# Redesigning a minibinder against a Siphonobacter thioredoxin-like protein

The target is a thioredoxin-like fold domain-containing protein from Siphonobacter.

Target sequence: MDGHTCLRHGKYFKSLVEMYVWVLHFFILWLGPSNAQPPAGKLRVLLFTDTECPICQKITPRVQKLADEYQGSVSFELIYPTAQLKESQVKAFQHEYKLSLPHRLDPKHQFVRRYKVTTTPEVVLLSATDQVLYQGSIDDQFYKLGSYRTAPQRHYLKEALEYSLQGKPVPLAYTKAVGCLIND

Starting binder sequence: SGYDYSVMSAEEIIRVLRELLQRLRAGDRNVDEEDLQQIRYYFHKHHGGNEEARREFLRLWRQVILE

Modelled complex:
């Protein structure tokens, strides 16, 4: 019995040619020997955001700037978990804030539950093999709801990206996200 | 706080936000984060369909959160 039949069928062998293979098929290719490093591929940033959250309105454009800076080595996706949010509202929001990142509606909270996200804005940094490398706030500007610094002093996501791109463990792998709670 | 937002009208919740904003602008930074989350939750749950109230809520909400 070859325990790799699903992996060979898995698109892992055959499907790694397509761009989306970086995201969708790496889950299965990672079950190598105990000394295996994660396969080569792009890091992924998921930003859980909302159109009417004030902190999201400030933070999401900063993530766009980071995406521009890391183009080619990191993929970024915006996830909107708000249940009644329509595609037209997201497109209007992204046009207003000059956001060109791909997006996804998550009204049934599939991604929210998968990554145990509680808040918008909240970021999840994933390895090419879908390991969570960092989760939390983008930076330290908002340190509790209703309290903030004039400007960020520490850039958690950028630090996590820099360490991860060098293959090093993220020194601060978790921060508590600050924002609006994601409700049913 | 002593409020039960689940039974309050849109106008009553908006008044609470205006008072909170006044206190913040006067330097009273004693803000209960759980209270803010409850205000937002119940406003949208019960009054999110009232477009006029919703616009005023969001305007005040932005000021409370960012000021």
């Amino acid at each position: 019995m070859d325990g790799h039949t699903c992996l060979r069928h898995g698109k892992y062998f055959k499907s790694l040619v397509e761009m989306y293979v970086w995201v969708l098929h790496f889950f299965i290719l990672w079950l190598g020997p105990s000394n295996a490093q994660p396969p080569a591929g792009k890091l992924r940033v998921l930003l859980f955001t909302d159109t009417e959250c004030p902190i999201c309105q400030k933070i999401t454009p900063r993530v766009q700037k980071l995406a521009d800076e890391y183009q080619g080595s990191v993929s970024f996706e915006l996830i909107y978990p708000t249940a009644q949010l329509k595609e037209s509202q997201v497109k209007a929001f992204q046009h207003e804030y000059k956001l060109s990142l791909p997006h996804r509606l998550d009204p049934k909270h599939q991604f929210v539950r998968r990554y145990k996200v509680t808040t918008t804005p909240e970021v999840v940094l994933l390895s090419a093999t879908d390991q969570v490398l960092y989760q939390g706030s983008i930076d330290d500007q908002f340190y509790k709801l209703g309290s903030y610094r004039t400007a960020p002093q520490r850039h958690y996501l950028k630090e996590a990206l820099e360490y991860s791109l060098q293959g090093k463990p993220v020194p601060l792998a978790y921060t508590k996200a600050v924002g609006c709670l994601i409700n049913d | 706080s002593g409020y039960d937002y689940s039974v309050m009208s849109a106008e009553e919740i908006i008044r609470v936000l205006r008072e909170l904003l006044q206190r913040l602008r006067a330097g009273d930074r004693n803000v209960d984060e759980e209270d803010l989350q409850q205000i937002r939750y119940y406003f949208h749950k019960h009054h999110g369909g009232n477009e006029e109230a919703r616009r005023e809520f969001l305007r005040l909400w932005r000021q409370v959160i960012l000021e």

Every structure and outcome here is a computational prediction, and none has been confirmed by experiment.

## Round 1: Arg62 to Lys

Changing Arg62 to Lys, in the binder's third helix, is predicted to be harmless but no help. Arginine rests against target Pro54 and hydrogen bonds to target Gln57, while lysine keeps only the proline contact. A hydrogen bond from binder Arg29 to the backbone of target Gly146 also disappears. Neither bond seems essential, and the starting design remains the parent, the best design so far.

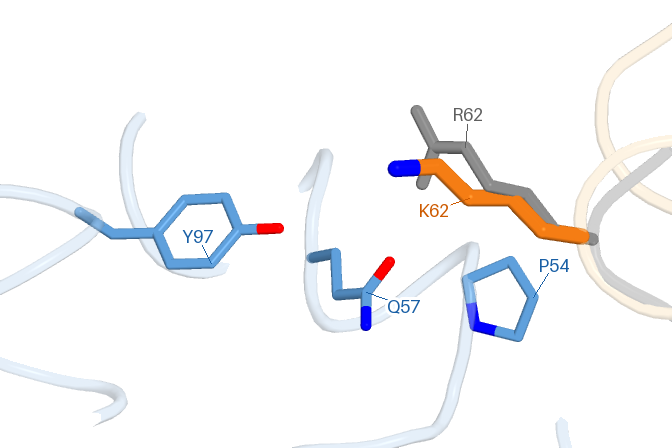
Arg62 to Lys, with the old side chain in gray, the new one in orange, and target Pro54, Gln57 and Tyr97 in blue. Each close-up shows one of several predicted models, with close polar atoms joined by dashes; the text goes by what most predictions agree on, which may be fewer bonds.

## Round 2: Leu66 to Gln

Leu66 to Gln, at the end of helix 3, is predicted to weaken binding sharply. The parent's leucine nestles against target Pro54, Lys58 and Phe142, and its backbone hydrogen bonds to target Tyr148. With glutamine, the model cannot place the binder reliably. A polar amide is probably a poor match for the greasy proline and phenylalanine rings, and leucine stays.

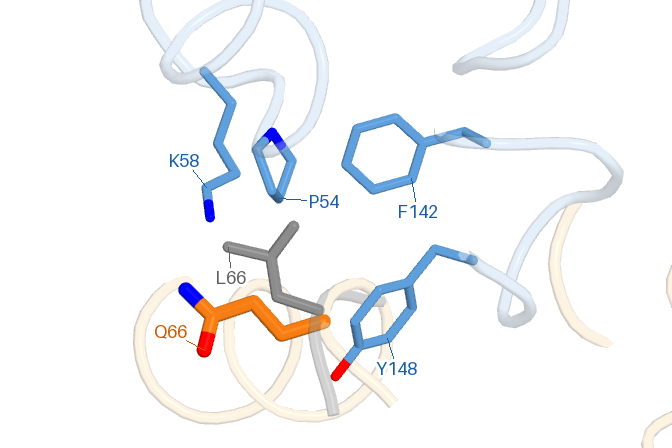
Leu66 to Gln, overlaid on the parent's pose, with target Pro54, Lys58, Phe142 and Tyr148.

## Round 3: Arg54 to Asn and Leu58 to Val

With Arg54 to Asn and Leu58 to Val together in helix 3, the design is less likely to bind, by the model. Both original residues engage target Glu52, arginine through a salt bridge and leucine through packing. Asparagine makes no lasting contact, and valine only grazes the glutamate. Lost charge, shorter reach or both could be responsible, and neither substitution is kept.

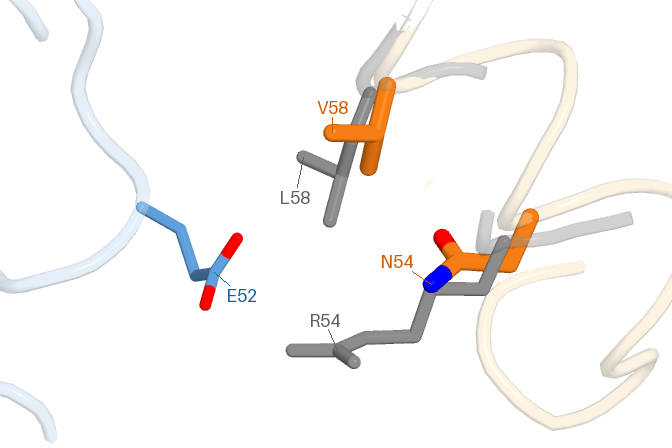
Arg54 to Asn and Leu58 to Val, beside target Glu52.

## Round 4: Trp61 to Phe

Trp61 to Phe, also in helix 3, is predicted to strengthen binding. Tryptophan lies against target Pro54 and Leu145, whereas phenylalanine retains just Pro54, so the contacts do not explain the gain. Perhaps the smaller ring fits more comfortably while still offering the proline an aromatic face. This design becomes the parent.

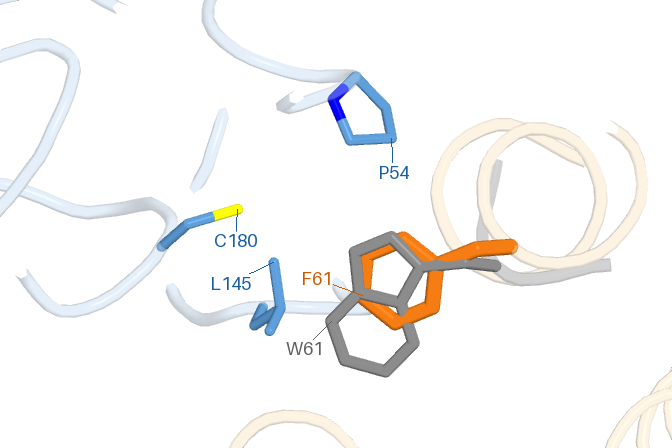
Trp61 to Phe, with target Pro54, Leu145 and Cys180.

## Round 5: Tyr41 to Arg

In the binder's second helix, Tyr41 to Arg is expected to neither help nor hurt. The tyrosine leans on target Asn183, which arginine merely brushes. That packing appears to contribute little in this parent, which keeps its tyrosine.

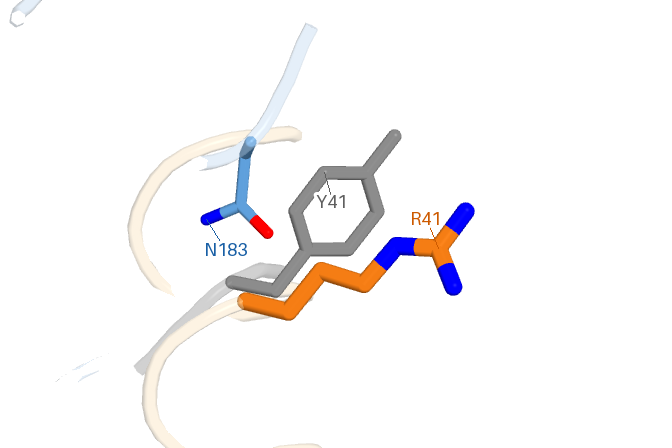
Tyr41 to Arg, next to target Asn183.

## Round 6: Arg62 to Asn

Back in helix 3, Arg62 to Asn is predicted to be harmful. Like arginine, asparagine touches target Pro54 and hydrogen bonds to target Gln57, so the contacts offer no explanation. Since lysine is tolerated even without that bond, length or positive charge may matter more here than the link to Gln57. The parent is unchanged.

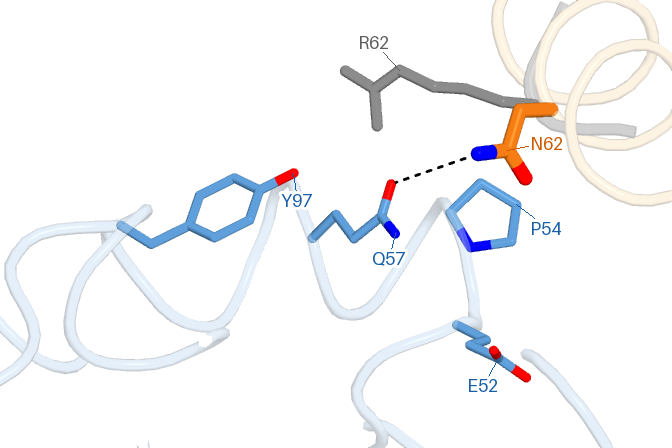
Arg62 to Asn, with target Glu52, Pro54, Gln57 and Tyr97.

## Round 7: Ile65 to Val

Ile65 to Val, late in helix 3, leaves predicted binding about where it is. Both side chains sit against target Pro54, Ile55 and Leu145. Valine is a carbon smaller but similarly branched and nonpolar, which seems sufficient for this hydrophobic patch. With nothing gained, isoleucine remains.

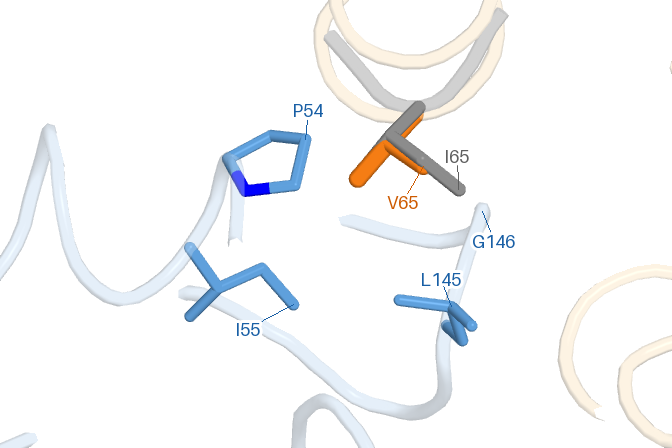
Ile65 to Val, among target Pro54, Ile55, Leu145 and Gly146.

## Round 8: Arg40 to Asn

The helix 2 substitution Arg40 to Asn is expected to hurt. Arginine lies against target Cys180 and hydrogen bonds to the backbone of target Leu181. Asparagine loses the bond and hardly reaches the cysteine, suggesting that it takes a larger side chain to span the gap to this loop. The substitution is dropped.

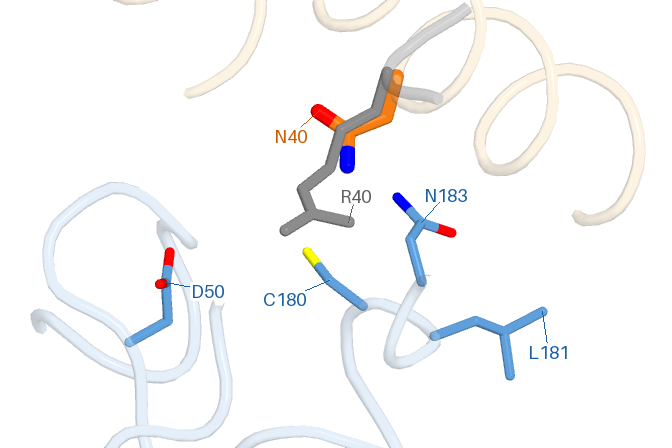
Arg40 to Asn, with target Asp50, Cys180, Leu181 and Asn183.

## Round 9: Leu66 to Arg

Leu66 to Arg, at the tip of helix 3, makes the design far less likely to bind, by the model. Where leucine fits against target Pro54, Lys58 and Phe142, the arginine variant has no dependable bound arrangement. Repulsion from Lys58 could contribute, but neutral glutamine also fares badly, so the likelier common cause is the loss of a hydrophobic anchor. The parent keeps Leu66.

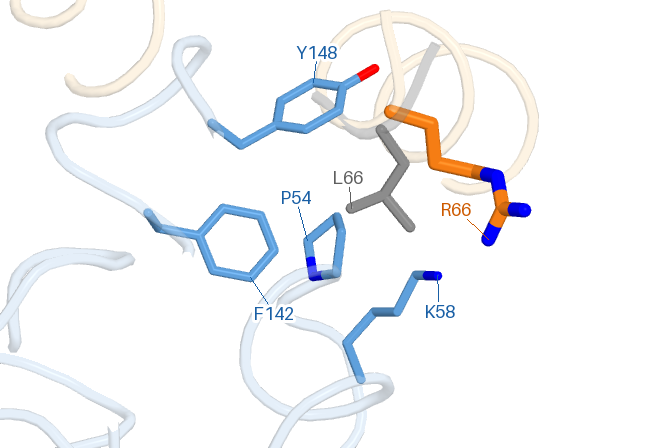
Leu66 to Arg, overlaid on the parent's pose, with target Pro54, Lys58, Phe142 and Tyr148.

## Round 10: His46 to Leu and Glu52 to Lys

Pairing His46 to Leu in the binder's helix 2 with Glu52 to Lys in its helix 3 is predicted to be harmless. Neither position has a persistent contact with the target, before or after. That probably explains why even a charge reversal makes so little difference. The pair is not carried forward.

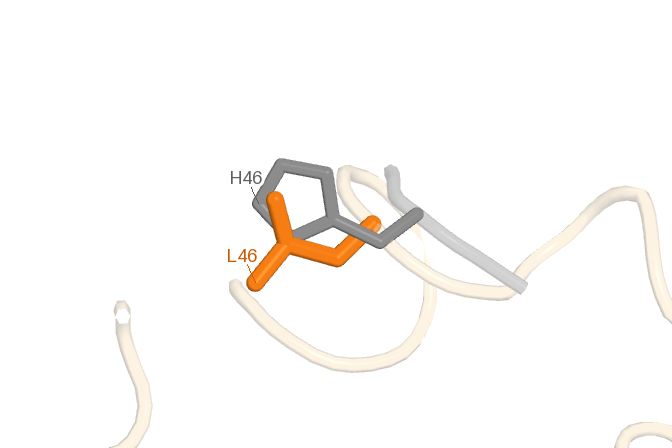
His46 to Leu, with no target residue near enough to draw.

## Round 11: Leu24 to Lys and Ala26 to Asn

In helix 1, Leu24 to Lys and Ala26 to Asn are together expected to help. Leucine has no regular partner on the target, but lysine, with its long reach and terminal amine, hydrogen bonds to the backbone of target Gly146. Binder position 26 stays out of steady contact either way. The new bond is a plausible source of the gain, though the two effects cannot be separated. Both substitutions join the parent.

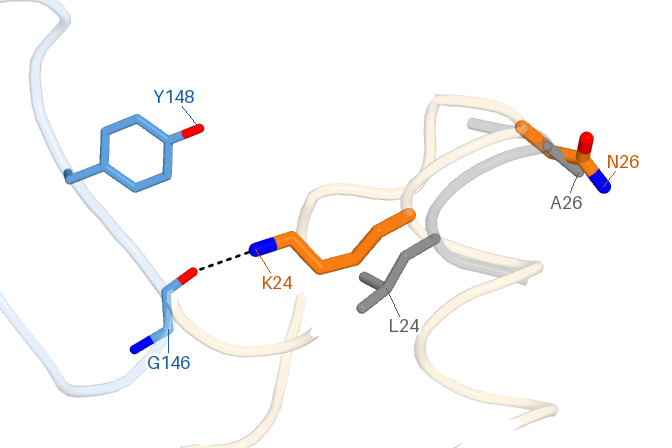
Leu24 to Lys and Ala26 to Asn, with target Gly146 and Tyr148.

## Round 12: Glu33 to Asp

Predicted binding is essentially unchanged by Glu33 to Asp in helix 2. Glutamate contacts target Lys144 and Leu145, while the shorter aspartate reaches only Leu145. Elsewhere, binder Ile65 picks up a contact with target Gly146. With the negative charge preserved, exact length seems unimportant, and the parent retains glutamate.

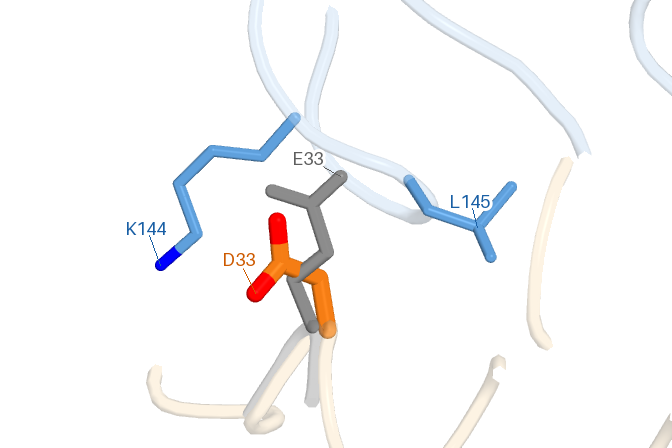
Glu33 to Asp, beside target Lys144 and Leu145.

## Round 13: Leu36 to Pro and Arg54 to Glu

Combining Leu36 to Pro in helix 2 with Arg54 to Glu in helix 3 is predicted to be very harmful. In the parent, the leucine meets target Leu145 and the arginine forms a salt bridge with target Glu52. For the variant, the model finds no convincing placement.

Either change could be to blame. Proline lacks the backbone NH that a helix uses for hydrogen bonding, and glutamate would set one negative charge against another. Both are discarded.

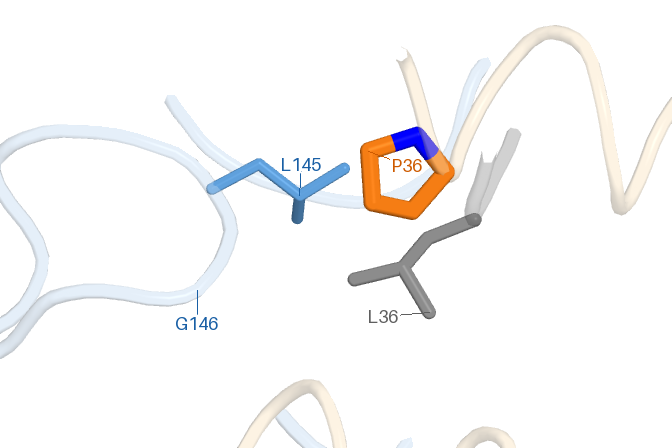
Leu36 to Pro, with target Leu145 and Gly146.

## Round 14: Lys24 to Arg and Glu33 to Lys

Lys24 to Arg in helix 1, together with Glu33 to Lys in helix 2, is predicted to weaken binding greatly. Arginine only skims target Gly146, giving up the backbone hydrogen bond. Binder residue 33 leaves target Lys144 and Leu145 for Leu181, bringing its new positive charge close to target Lys176.

The surrounding contacts shift too. Binder Leu36 and Gln37 let go of target Leu145, and Gln37 loses its bond to the backbone of target Gly179. Binder Arg29 now bonds to the backbone of target Gly146, while binder Val31 and Glu34 meet target Leu145 and Leu181, respectively. Charge repulsion and a poorer seating may both play a part, but neither substitution is tested alone. The parent stands.

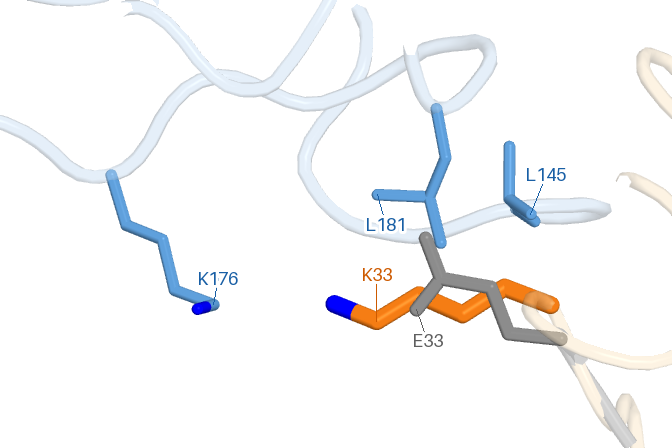
Glu33 to Lys, with the parent overlaid on the new pose, near target Leu145, Lys176 and Leu181.

## Round 15: Arg40 to Trp

With Arg40 to Trp in helix 2, the design is more likely to bind, by the model. Tryptophan preserves arginine's contact with target Cys180 and its hydrogen bond to the backbone of target Leu181, and adds packing against target Glu52, Cys53 and Leu181. The indole offers a broad nonpolar face along with a hydrogen bond donor, which probably suits this surface. The poor showing of the small asparagine fits that reading.

Nearby, binder Glu33 gains a bond to the backbone of target Leu145, and binder Tyr41 reaches target Leu181. There are apparent costs as well: binder Gln37 loses its contact with target Leu145 and its bonds to the target backbone at Gly179 and Leu181, and binder Arg62 approaches the like charge of target Lys58. On balance the trade is favorable, and Trp40 enters the parent.

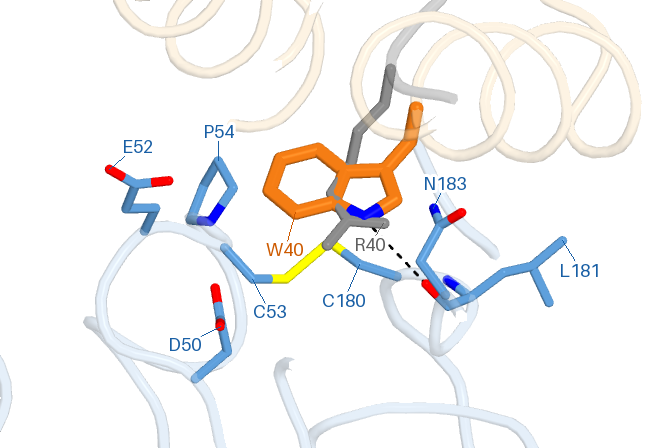
Arg40 to Trp, with target Asp50, Glu52, Cys53, Pro54, Cys180, Leu181 and Asn183.

## Round 16: Phe61 to Pro

Phe61 to Pro, within helix 3, is expected to hurt badly. Phenylalanine sits against target Pro54, but the proline variant yields no trustworthy complex. The substitution removes the aromatic ring and probably distorts the helix that also presents binder Ile65 and Leu66. Phenylalanine stays.

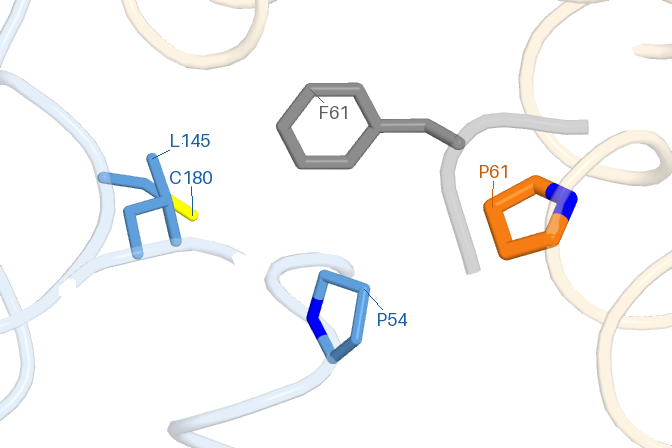
Phe61 to Pro, overlaid on the parent's pose, with target Pro54, Leu145 and Cys180.

## Round 17: Glu67 to Asp

At the binder's C-terminal tail, Glu67 to Asp is predicted to be neutral. The glutamate's backbone hydrogen bonds to target Tyr148, whereas aspartate makes only glancing contact. Binder Lys24 also loses its bond to target Gly146. Neither bond appears indispensable, a further reason for caution in crediting Lys24 for round 11. The parent keeps Glu67.

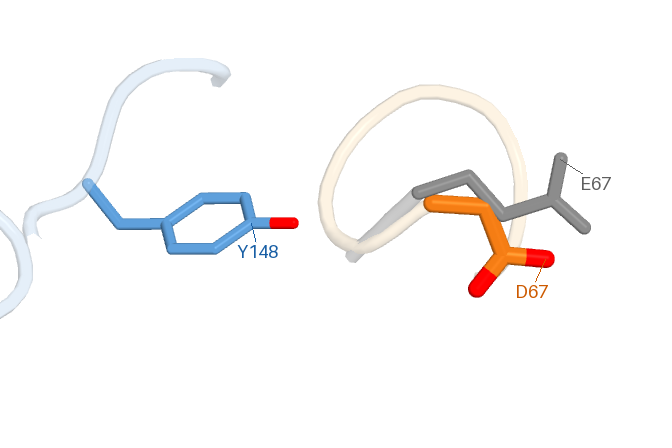
Glu67 to Asp, next to target Tyr148.

## The final design and what the target wants

The best design carries Leu24 to Lys, Ala26 to Asn, Arg40 to Trp and Trp61 to Phe. By the model, it is far more likely to bind than the starting design, and its interface is predicted with confidence.

Final binder sequence: SGYDYSVMSAEEIIRVLRELLQRKRNGDRNVDEEDLQQIWYYFHKHHGGNEEARREFLRLFRQVILE

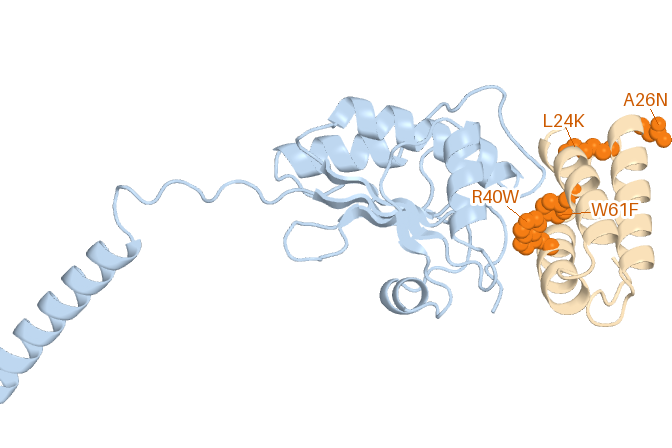
The final complex, with the target in pale blue, the binder in pale orange, and side chains that differ from the start as orange spheres.

The predictions favor a hydrophobic face on helix 3, gathered around target Pro54. That means phenylalanine over tryptophan at binder position 61, isoleucine or valine at 65, and leucine at 66, where it also meets target Lys58 and Phe142. On helix 2, they favor a large side chain at 40 that can both pack and hydrogen bond, with tryptophan against target Cys53 and Cys180 the best of those tried.

Around this core, binder position 62 does best with a long, positive side chain, and 33 accepts either acidic residue. Paired substitutions give more tentative support for binder Arg54 and Leu58 beside target Glu52, binder Leu36 against target Leu145, and Lys24 with Asn26 in helix 1. Binder positions 41, 46, 52 and 67 tolerate the changes tried.

The predictions argue against polar or charged residues at binder position 66, a short amide at 40 or 62, and proline within the contacting helices. Charge reversals at 33 and 54 also look risky, although each is seen only alongside another substitution.